User: The target is a DUF4262 domain-containing protein from Nocardia, possibly a single domain of it: MNTSDCMCVVCHDYGDRADMHPGDQKLVDNVGEFGWGVLSIPASDTSGPWAFTVGLWHSFRVPEVALFGISPENAMAMLNLVGGQVAAGARLHVDQRIDGVLPADYQMTLRPITEPWRRPFFGTAIRYYRATVEWPVLQCVWPDRSHRFPGEPGFSPELEQKQPRLELTPDEHPQDGWTAYREEWVEWAEGQR

The starting design is a 63-residue minibinder: MEQKLRDLMTELFELVMYGDDVSEEKKQKEKRILQQITDIINNYPELQKPKNIQDLQILQKLV

Folding the sequences together gives this model.
């Protein structure tokens, strides 16, 4: 019963396993061995870096988590710590505070990601789960020195653009590198039609 | 000493989290601060609380 809710490329044979890109095959191997994998995207001229898990939903029925604005090495380490907590029985919910990933009593929080951001940022996860099956993803949001998060009164202005506010739709979001990256993706995707 | 430990952990957190700068100078500063944190915890048994040990382990994975 519960395995029928996951439509990923491991749970179902869509007929294209032999043609899988090497990176996607490595992800499948990591999910099998560790329960999840982590994908990281370095900064470009347009946007900062981001990283996300793939496999937490398949393995544990816990949302995937995405982290923005942190170097690839640190983001991978942080997301693997979250994955380890999930493997030890932790569940993940919107507005939850996450301990044990940042030192000195700093916490992360989890925010929803609105749909228009999914295709530009999470292509590997979409290929893994097939886009027609719902798989949840939440943004791991990190704080400033004063323990405040983006959008809160008093949040450090110099950090405002370091991570996006994906709980906002692109039309609601301030124009910055994250919206510019999405627009580049949309233009590319429209050209592929 | 406990306040000094907390201040060093906060400084290292900021270097790691806000690090647009990937220079060798920054990396050496991170390692130096991590060593200072390690030395304080090792030399002051009253600071070997589970939370401080956990925080040190987290920082060791990030640096």
């Amino acid at each position: 019963m519960n395995t029928s809710d996951c439509m990923c490329v491991v749970c179902h044979d869509y007929g294209d396993r032999a043609d899988m890109h090497p990176g996607d095959q490595k992800l499948v191997d990591n999910v099998g061995e560790f329960g999840w994998g982590v994908l990281s995207i370095p900064a470009s001229d347009t946007s900062g870096p981001w990283a996300f898990t793939v496999g937490l939903w398949h393995s544990f029925r816990v949302p995937e988590v995405a982290l923005f604005g942190i170097s690839p090495e640190n983001a991978m380490a942080m997301l693997n710590l979250v994955g380890g907590q999930v493997a030890a029985g932790a569940r993940l919910h919107v507005d939850q505070r996450i301990d044990g990933v940042l030192p000195a009593d700093y916490q992360m929080t989890l925010r929803p990601i609105t749909e228009p951001w999914r295709r530009p940022f999470f292509g590997t996860a979409i290929r893994y789960y097939r886009a027609t099956v719902e798989w949840p993803v939440l943004q791991c949001v990190w704080p400033d020195r004063s323990h405040r998060f983006p959008g809160e009164p008093g949040f450090s202005p110099e950090l405002e653009q370091k991570q996006p506010r994906l709980e906002l739709t692109p039309d609601e979001h301030p124009q910055d590198g994250w919206t510019a990256y999405r627009e580049e993706w949309v233009e590319w995707a429209e050209g592929q039609r | 000493m406990e306040q000094k430990l907390r201040d060093l952990m906060t400084e290292l957190f900021e270097l790691v989290m806000y690090g647009d700068d990937v220079s060798e100078e920054k990396k050496q500063k991170e390692k130096r601060i991590l060593q200072q944190i390690t030395d304080i915890i090792n030399n002051y048994p009253e600071l070997q609380k589970p939370k401080n040990i956990q925080d040190l382990q987290i920082l060791q994975k990030l640096v």

Where do they meet?

Model: Binder helices 1 and 3 meet a target loop running from Gly100 to Tyr106, along with nearby Ile70, Asn74, Met78 and Leu81. Helix 1 also reaches a second target loop, Trp142 to Arg145. The structures are computed rather than measured, and so is every outcome, which reflects how a prediction model rates the interface.

User: In helix 1, binder Phe13 rests against target Leu102, Pro103 and Tyr106. What does Phe13Lys do?

Model: It scores below the starting design. The lysine variant cannot be placed reliably, but a charged side chain probably suits this largely nonpolar patch poorly.

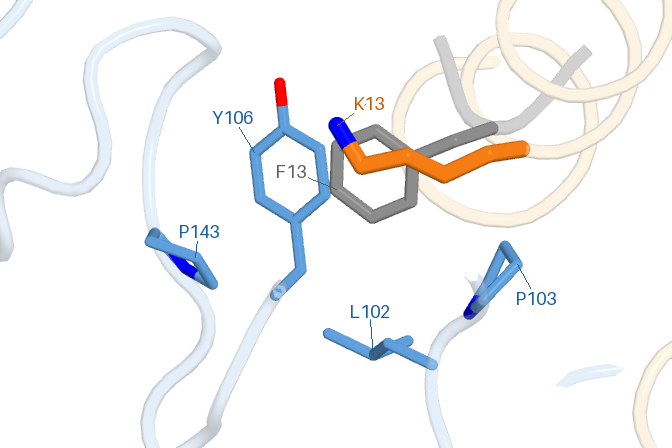
Phe13Lys near target Leu102, Pro103 and Tyr106, with the old side chain gray, the new one orange and target residues blue. These views use one predicted model apiece and draw its polar contacts as dashes; the description keeps to bonds found in a majority of the models.

User: Binder Tyr18 touches target Trp142, Asp144 and Leu159, and hydrogen-bonds to the backbone of Pro143 and Arg145. How does Tyr18Met fare?

Model: The change is computed to be unfavorable, and the new contacts are uncertain. Methionine has neither a ring nor a hydroxyl, so it likely gives up both packing and hydrogen bonding.

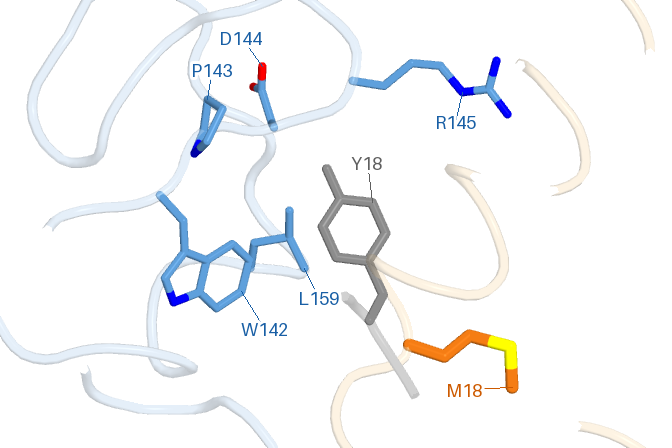
Tyr18Met, laid onto the earlier design's pose, with target Trp142 to Arg145 and Leu159.

User: What about Phe13Met, at the binder position facing target Leu102, Pro103 and Tyr106?

Model: By the score, it is inferior to the start, with no dependable placement. Since methionine is nonpolar, hydrophobicity alone seems insufficient here, and the flat, rigid ring may matter.

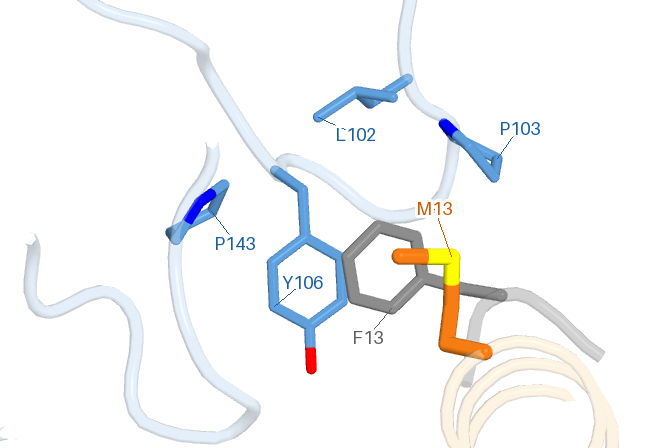
Phe13Met, laid onto the earlier design's pose, with target Leu102, Pro103 and Tyr106.

User: In helix 3, binder Asp55 contacts target Pro103 and hydrogen-bonds to the backbone of Ala104. What happens with Asp55Val?

Model: It is predicted to be harmful, so the start remains the best design so far. The variant's arrangement is unclear, but valine's side chain cannot accept a hydrogen bond, which may cost helix 3 an anchor.

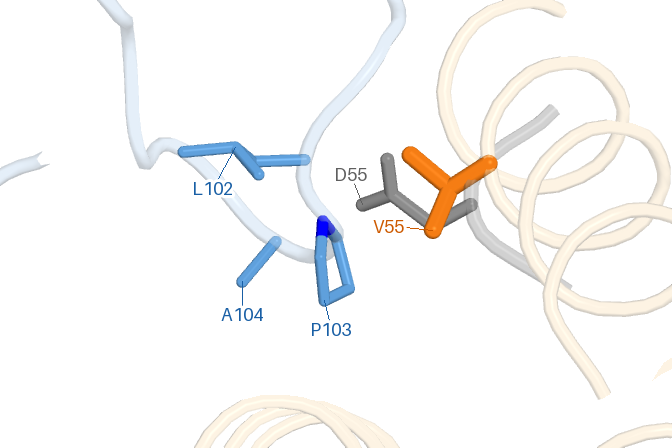
Asp55Val beside target Leu102, Pro103 and Ala104.

User: Binder Glu14, in helix 1, lies against target Arg145 and forms a salt bridge with it. And Glu14His?

Model: That scores above the start and is carried forward. Histidine stays against Arg145 and hydrogen-bonds to both it and target Tyr106. Elsewhere, binder Tyr18, Ile58 and Leu62 gain contact with target Pro143, Pro103 and Asn74 respectively, though Tyr18 loses its bond to the Arg145 backbone. Linking the two target loops may be worth more than the salt bridge.

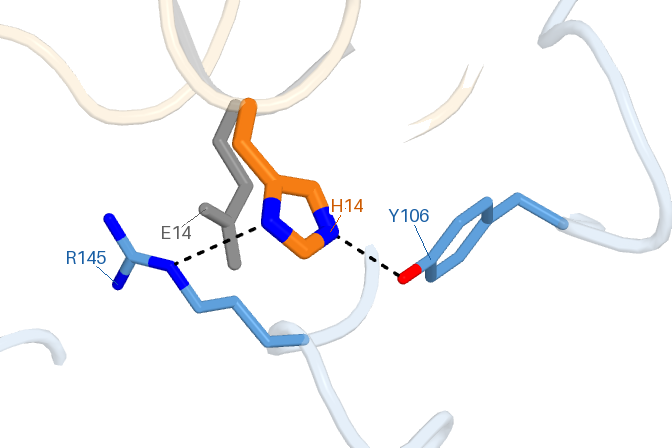
Glu14His with target Tyr106 and Arg145.

User: Binder Ile58, in helix 3, now lies along target Gly100, Val101, Leu102 and Pro103. How does Ile58Leu compare?

Model: It scores far below the best design so far. No trustworthy contacts emerge. The two residues are isomers, so the loop may be sensitive to where the side chain branches.

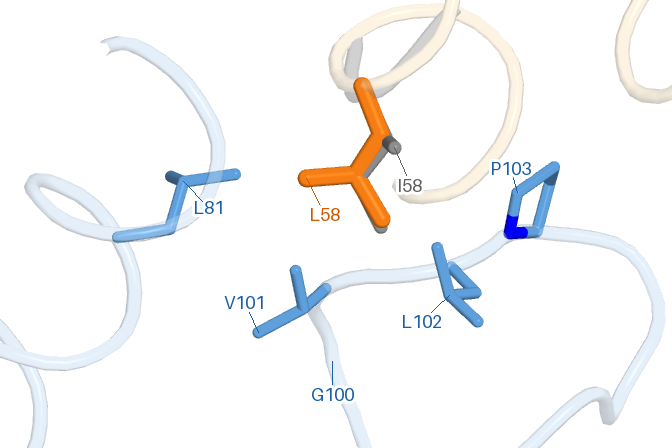
Ile58Leu with target Leu81 and Gly100 to Pro103.

User: Its neighbor, binder Leu59, touches only target Pro103. What does Leu59Ile give?

Model: This trial is computed to be unfavorable and leaves the binder's position in doubt. Branching closer to the backbone might fit less well against the proline ring.

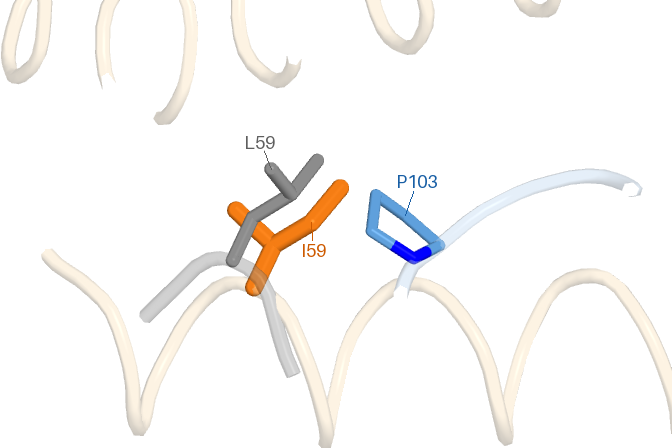
Leu59Ile beside target Pro103.

User: With His14 present, binder Phe13 still meets target Leu102, Pro103 and Tyr106. What does Phe13Met do in this setting?

Model: It is predicted to be very harmful, again without a reliable model of the complex. His14 apparently cannot make up for the missing phenyl ring.

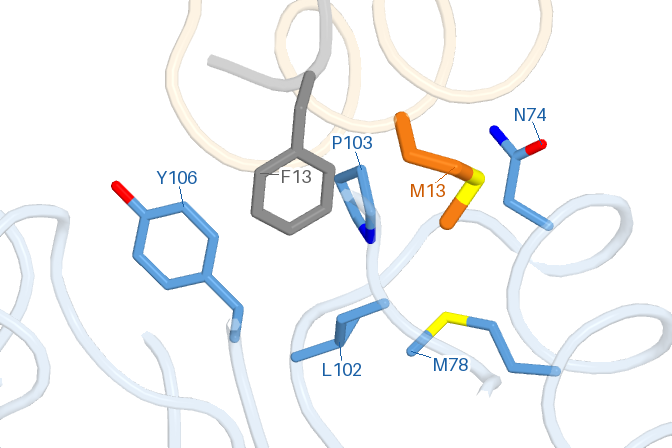
Phe13Met among target Asn74, Met78, Leu102, Pro103 and Tyr106.

User: Binder Lys61, near the end of helix 3, leans on target Leu81. What about Lys61Leu?

Model: It is far superior by the score and becomes the best design so far. Leucine touches the same Leu81, so the gain probably comes from better-matched chemistry, with a nonpolar side chain replacing a charged one against a hydrophobic residue.

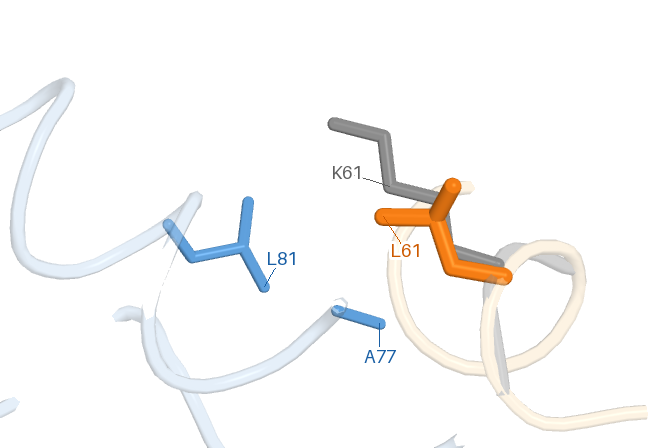
Lys61Leu with target Ala77 and Leu81.

User: Binder Gly19, in the loop after helix 1, has no consistent contact with the target. How does Gly19Asp do?

Model: The change is computed to be favorable and is kept alongside His14 and Leu61. Aspartate makes no lasting target contact either, although binder Leu62 now reaches target Met78. The contacts offer no direct explanation; replacing glycine may stiffen the loop.

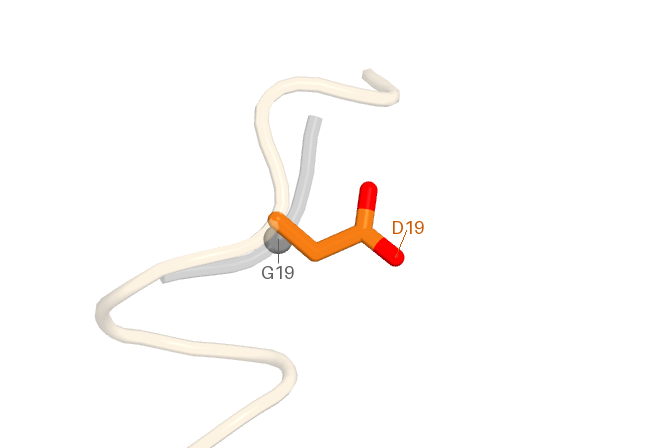
Gly19Asp, with no target residue close enough to be drawn.

User: Binder Met17, in helix 1, sits among target Ile70, Met78 and Trp142. What is the effect of Met17Gln?

Model: It scores far below the best design so far, and where the glutamine sits is uncertain. It is similar to methionine in length, but its polar amide is probably costly to bury among these hydrophobic residues.

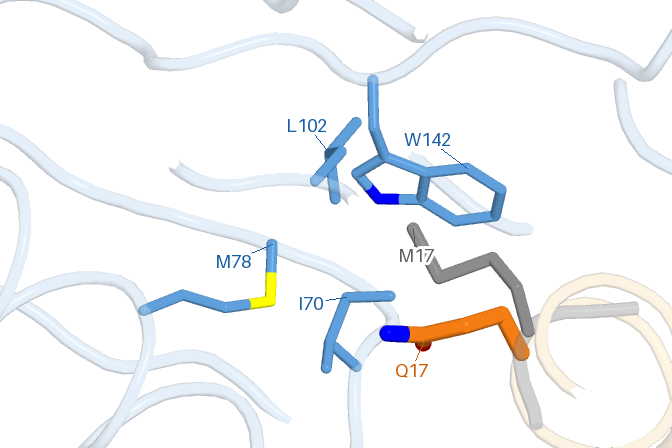
Met17Gln with target Ile70, Met78, Leu102 and Trp142.

User: Binder His14 currently hydrogen-bonds to target Tyr106 and rests on Arg145. What happens with His14Glu?

Model: The reversal is computed to be strongly unfavorable. Glutamate restores the salt bridge to Arg145, but the Tyr106 bond disappears and binder Tyr18 no longer packs against target Pro143. Together with the earlier swap, this suggests that histidine helps both directly and by seating Tyr18.

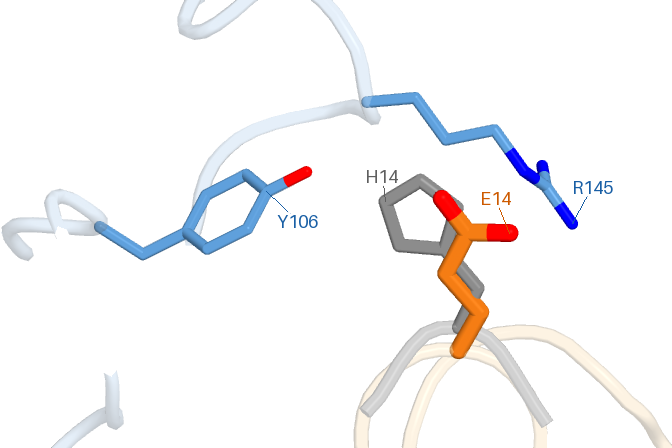
His14Glu with target Tyr106 and Arg145.

User: And Ile58Gln, where the binder's isoleucine lines target Gly100 through Pro103?

Model: By the score, it is far inferior. Glutamine hydrogen-bonds to the Gly100 backbone and still touches Gly100, Val101 and Pro103, but it loses Leu102, while binder Met17 loses target Met78. The new bond seemingly cannot repay the lost nonpolar packing.

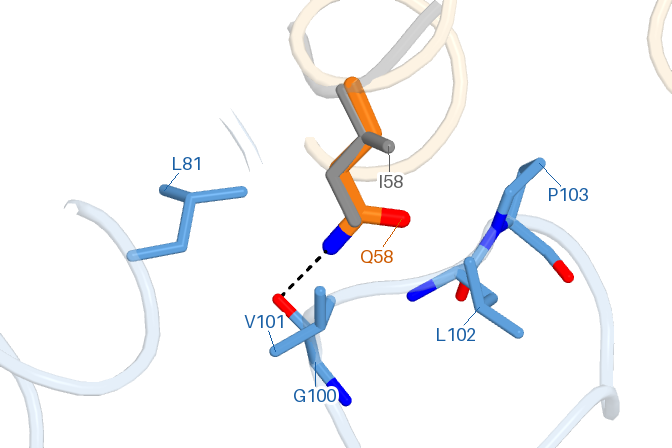
Ile58Gln with target Leu81 and Gly100 to Pro103.

User: Against that same stretch of target loop, what does Ile58Phe do?

Model: It is predicted to be very harmful. The ring keeps target Val101 to Pro103 and reaches Met78 and Leu81, but leaves Gly100. Binder Leu61 and Leu62 lose their own contacts with Leu81 and Met78, so the larger side chain probably displaces its neighbors.

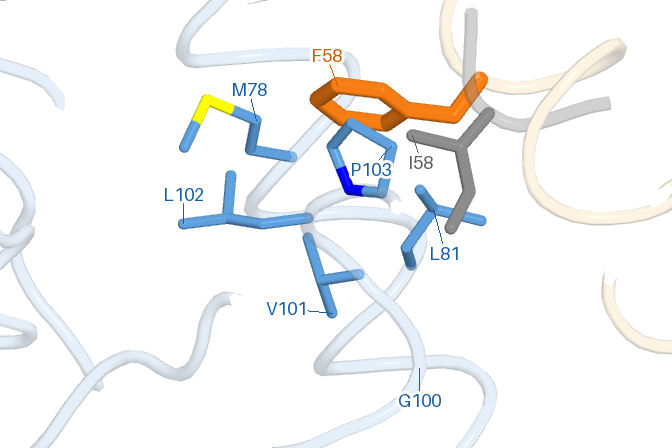
Ile58Phe with target Met78, Leu81 and Gly100 to Pro103.

User: Binder Leu61 sits against target Leu81. How does Leu61Glu fare?

Model: It scores far below the best design so far. Glutamate leaves Leu81 and only grazes target Asn74 and Ala77, and binder Leu62 loses target Met78. With both lysine and glutamate trailing leucine, this spot appears to disfavor charge of either sign.

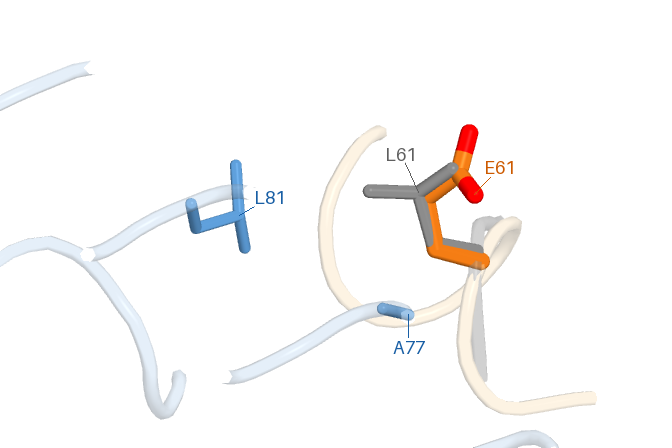
Leu61Glu with target Ala77 and Leu81.

User: Which design is best overall?

Model: The one carrying Glu14His, Gly19Asp and Lys61Leu, which scores far above the start and has a confidently predicted interface. Its sequence is: MEQKLRDLMTELFHLVMYDDDVSEEKKQKEKRILQQITDIINNYPELQKPKNIQDLQILQLLV

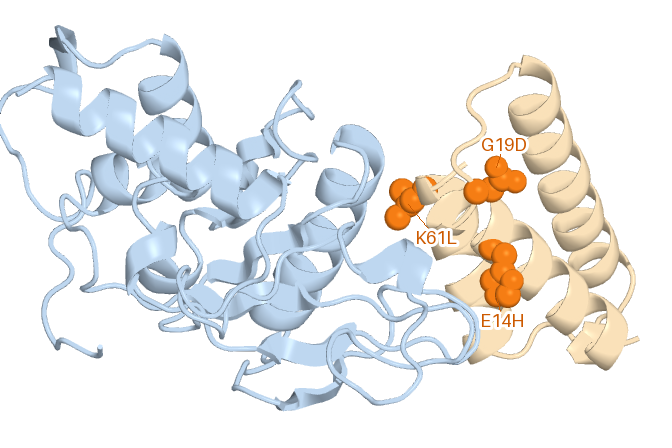
The whole final complex, with the target pale blue, the binder pale orange and the side chains that differ from the start as orange spheres.

User: What does this target want from a binder?

Model: In binder helix 1, the predictions favor an aromatic Phe13 against target Leu102, Pro103 and Tyr106, and a nonpolar Met17 among Ile70, Met78 and Trp142. They also favor rings that can hydrogen-bond: His14 between target Tyr106 and Arg145, and Tyr18 along the Trp142 loop. Aspartate is preferred to glycine at binder position 19, for unclear reasons.

In helix 3, they favor Asp55 bonding to the target's Ala104 backbone, Ile58 along Gly100 to Pro103, Leu59 on Pro103 and Leu61 on Leu81. Binder Asp20, Lys51 and Leu62 also make modelled contacts, but no trial tests them.

The predictions argue against polar or charged residues at binder positions 13, 17, 58 and 61, altered branching at 58 or 59, and a bulky ring at 58. They also disfavor gaining a salt bridge or hydrogen bond at the expense of the surrounding packing.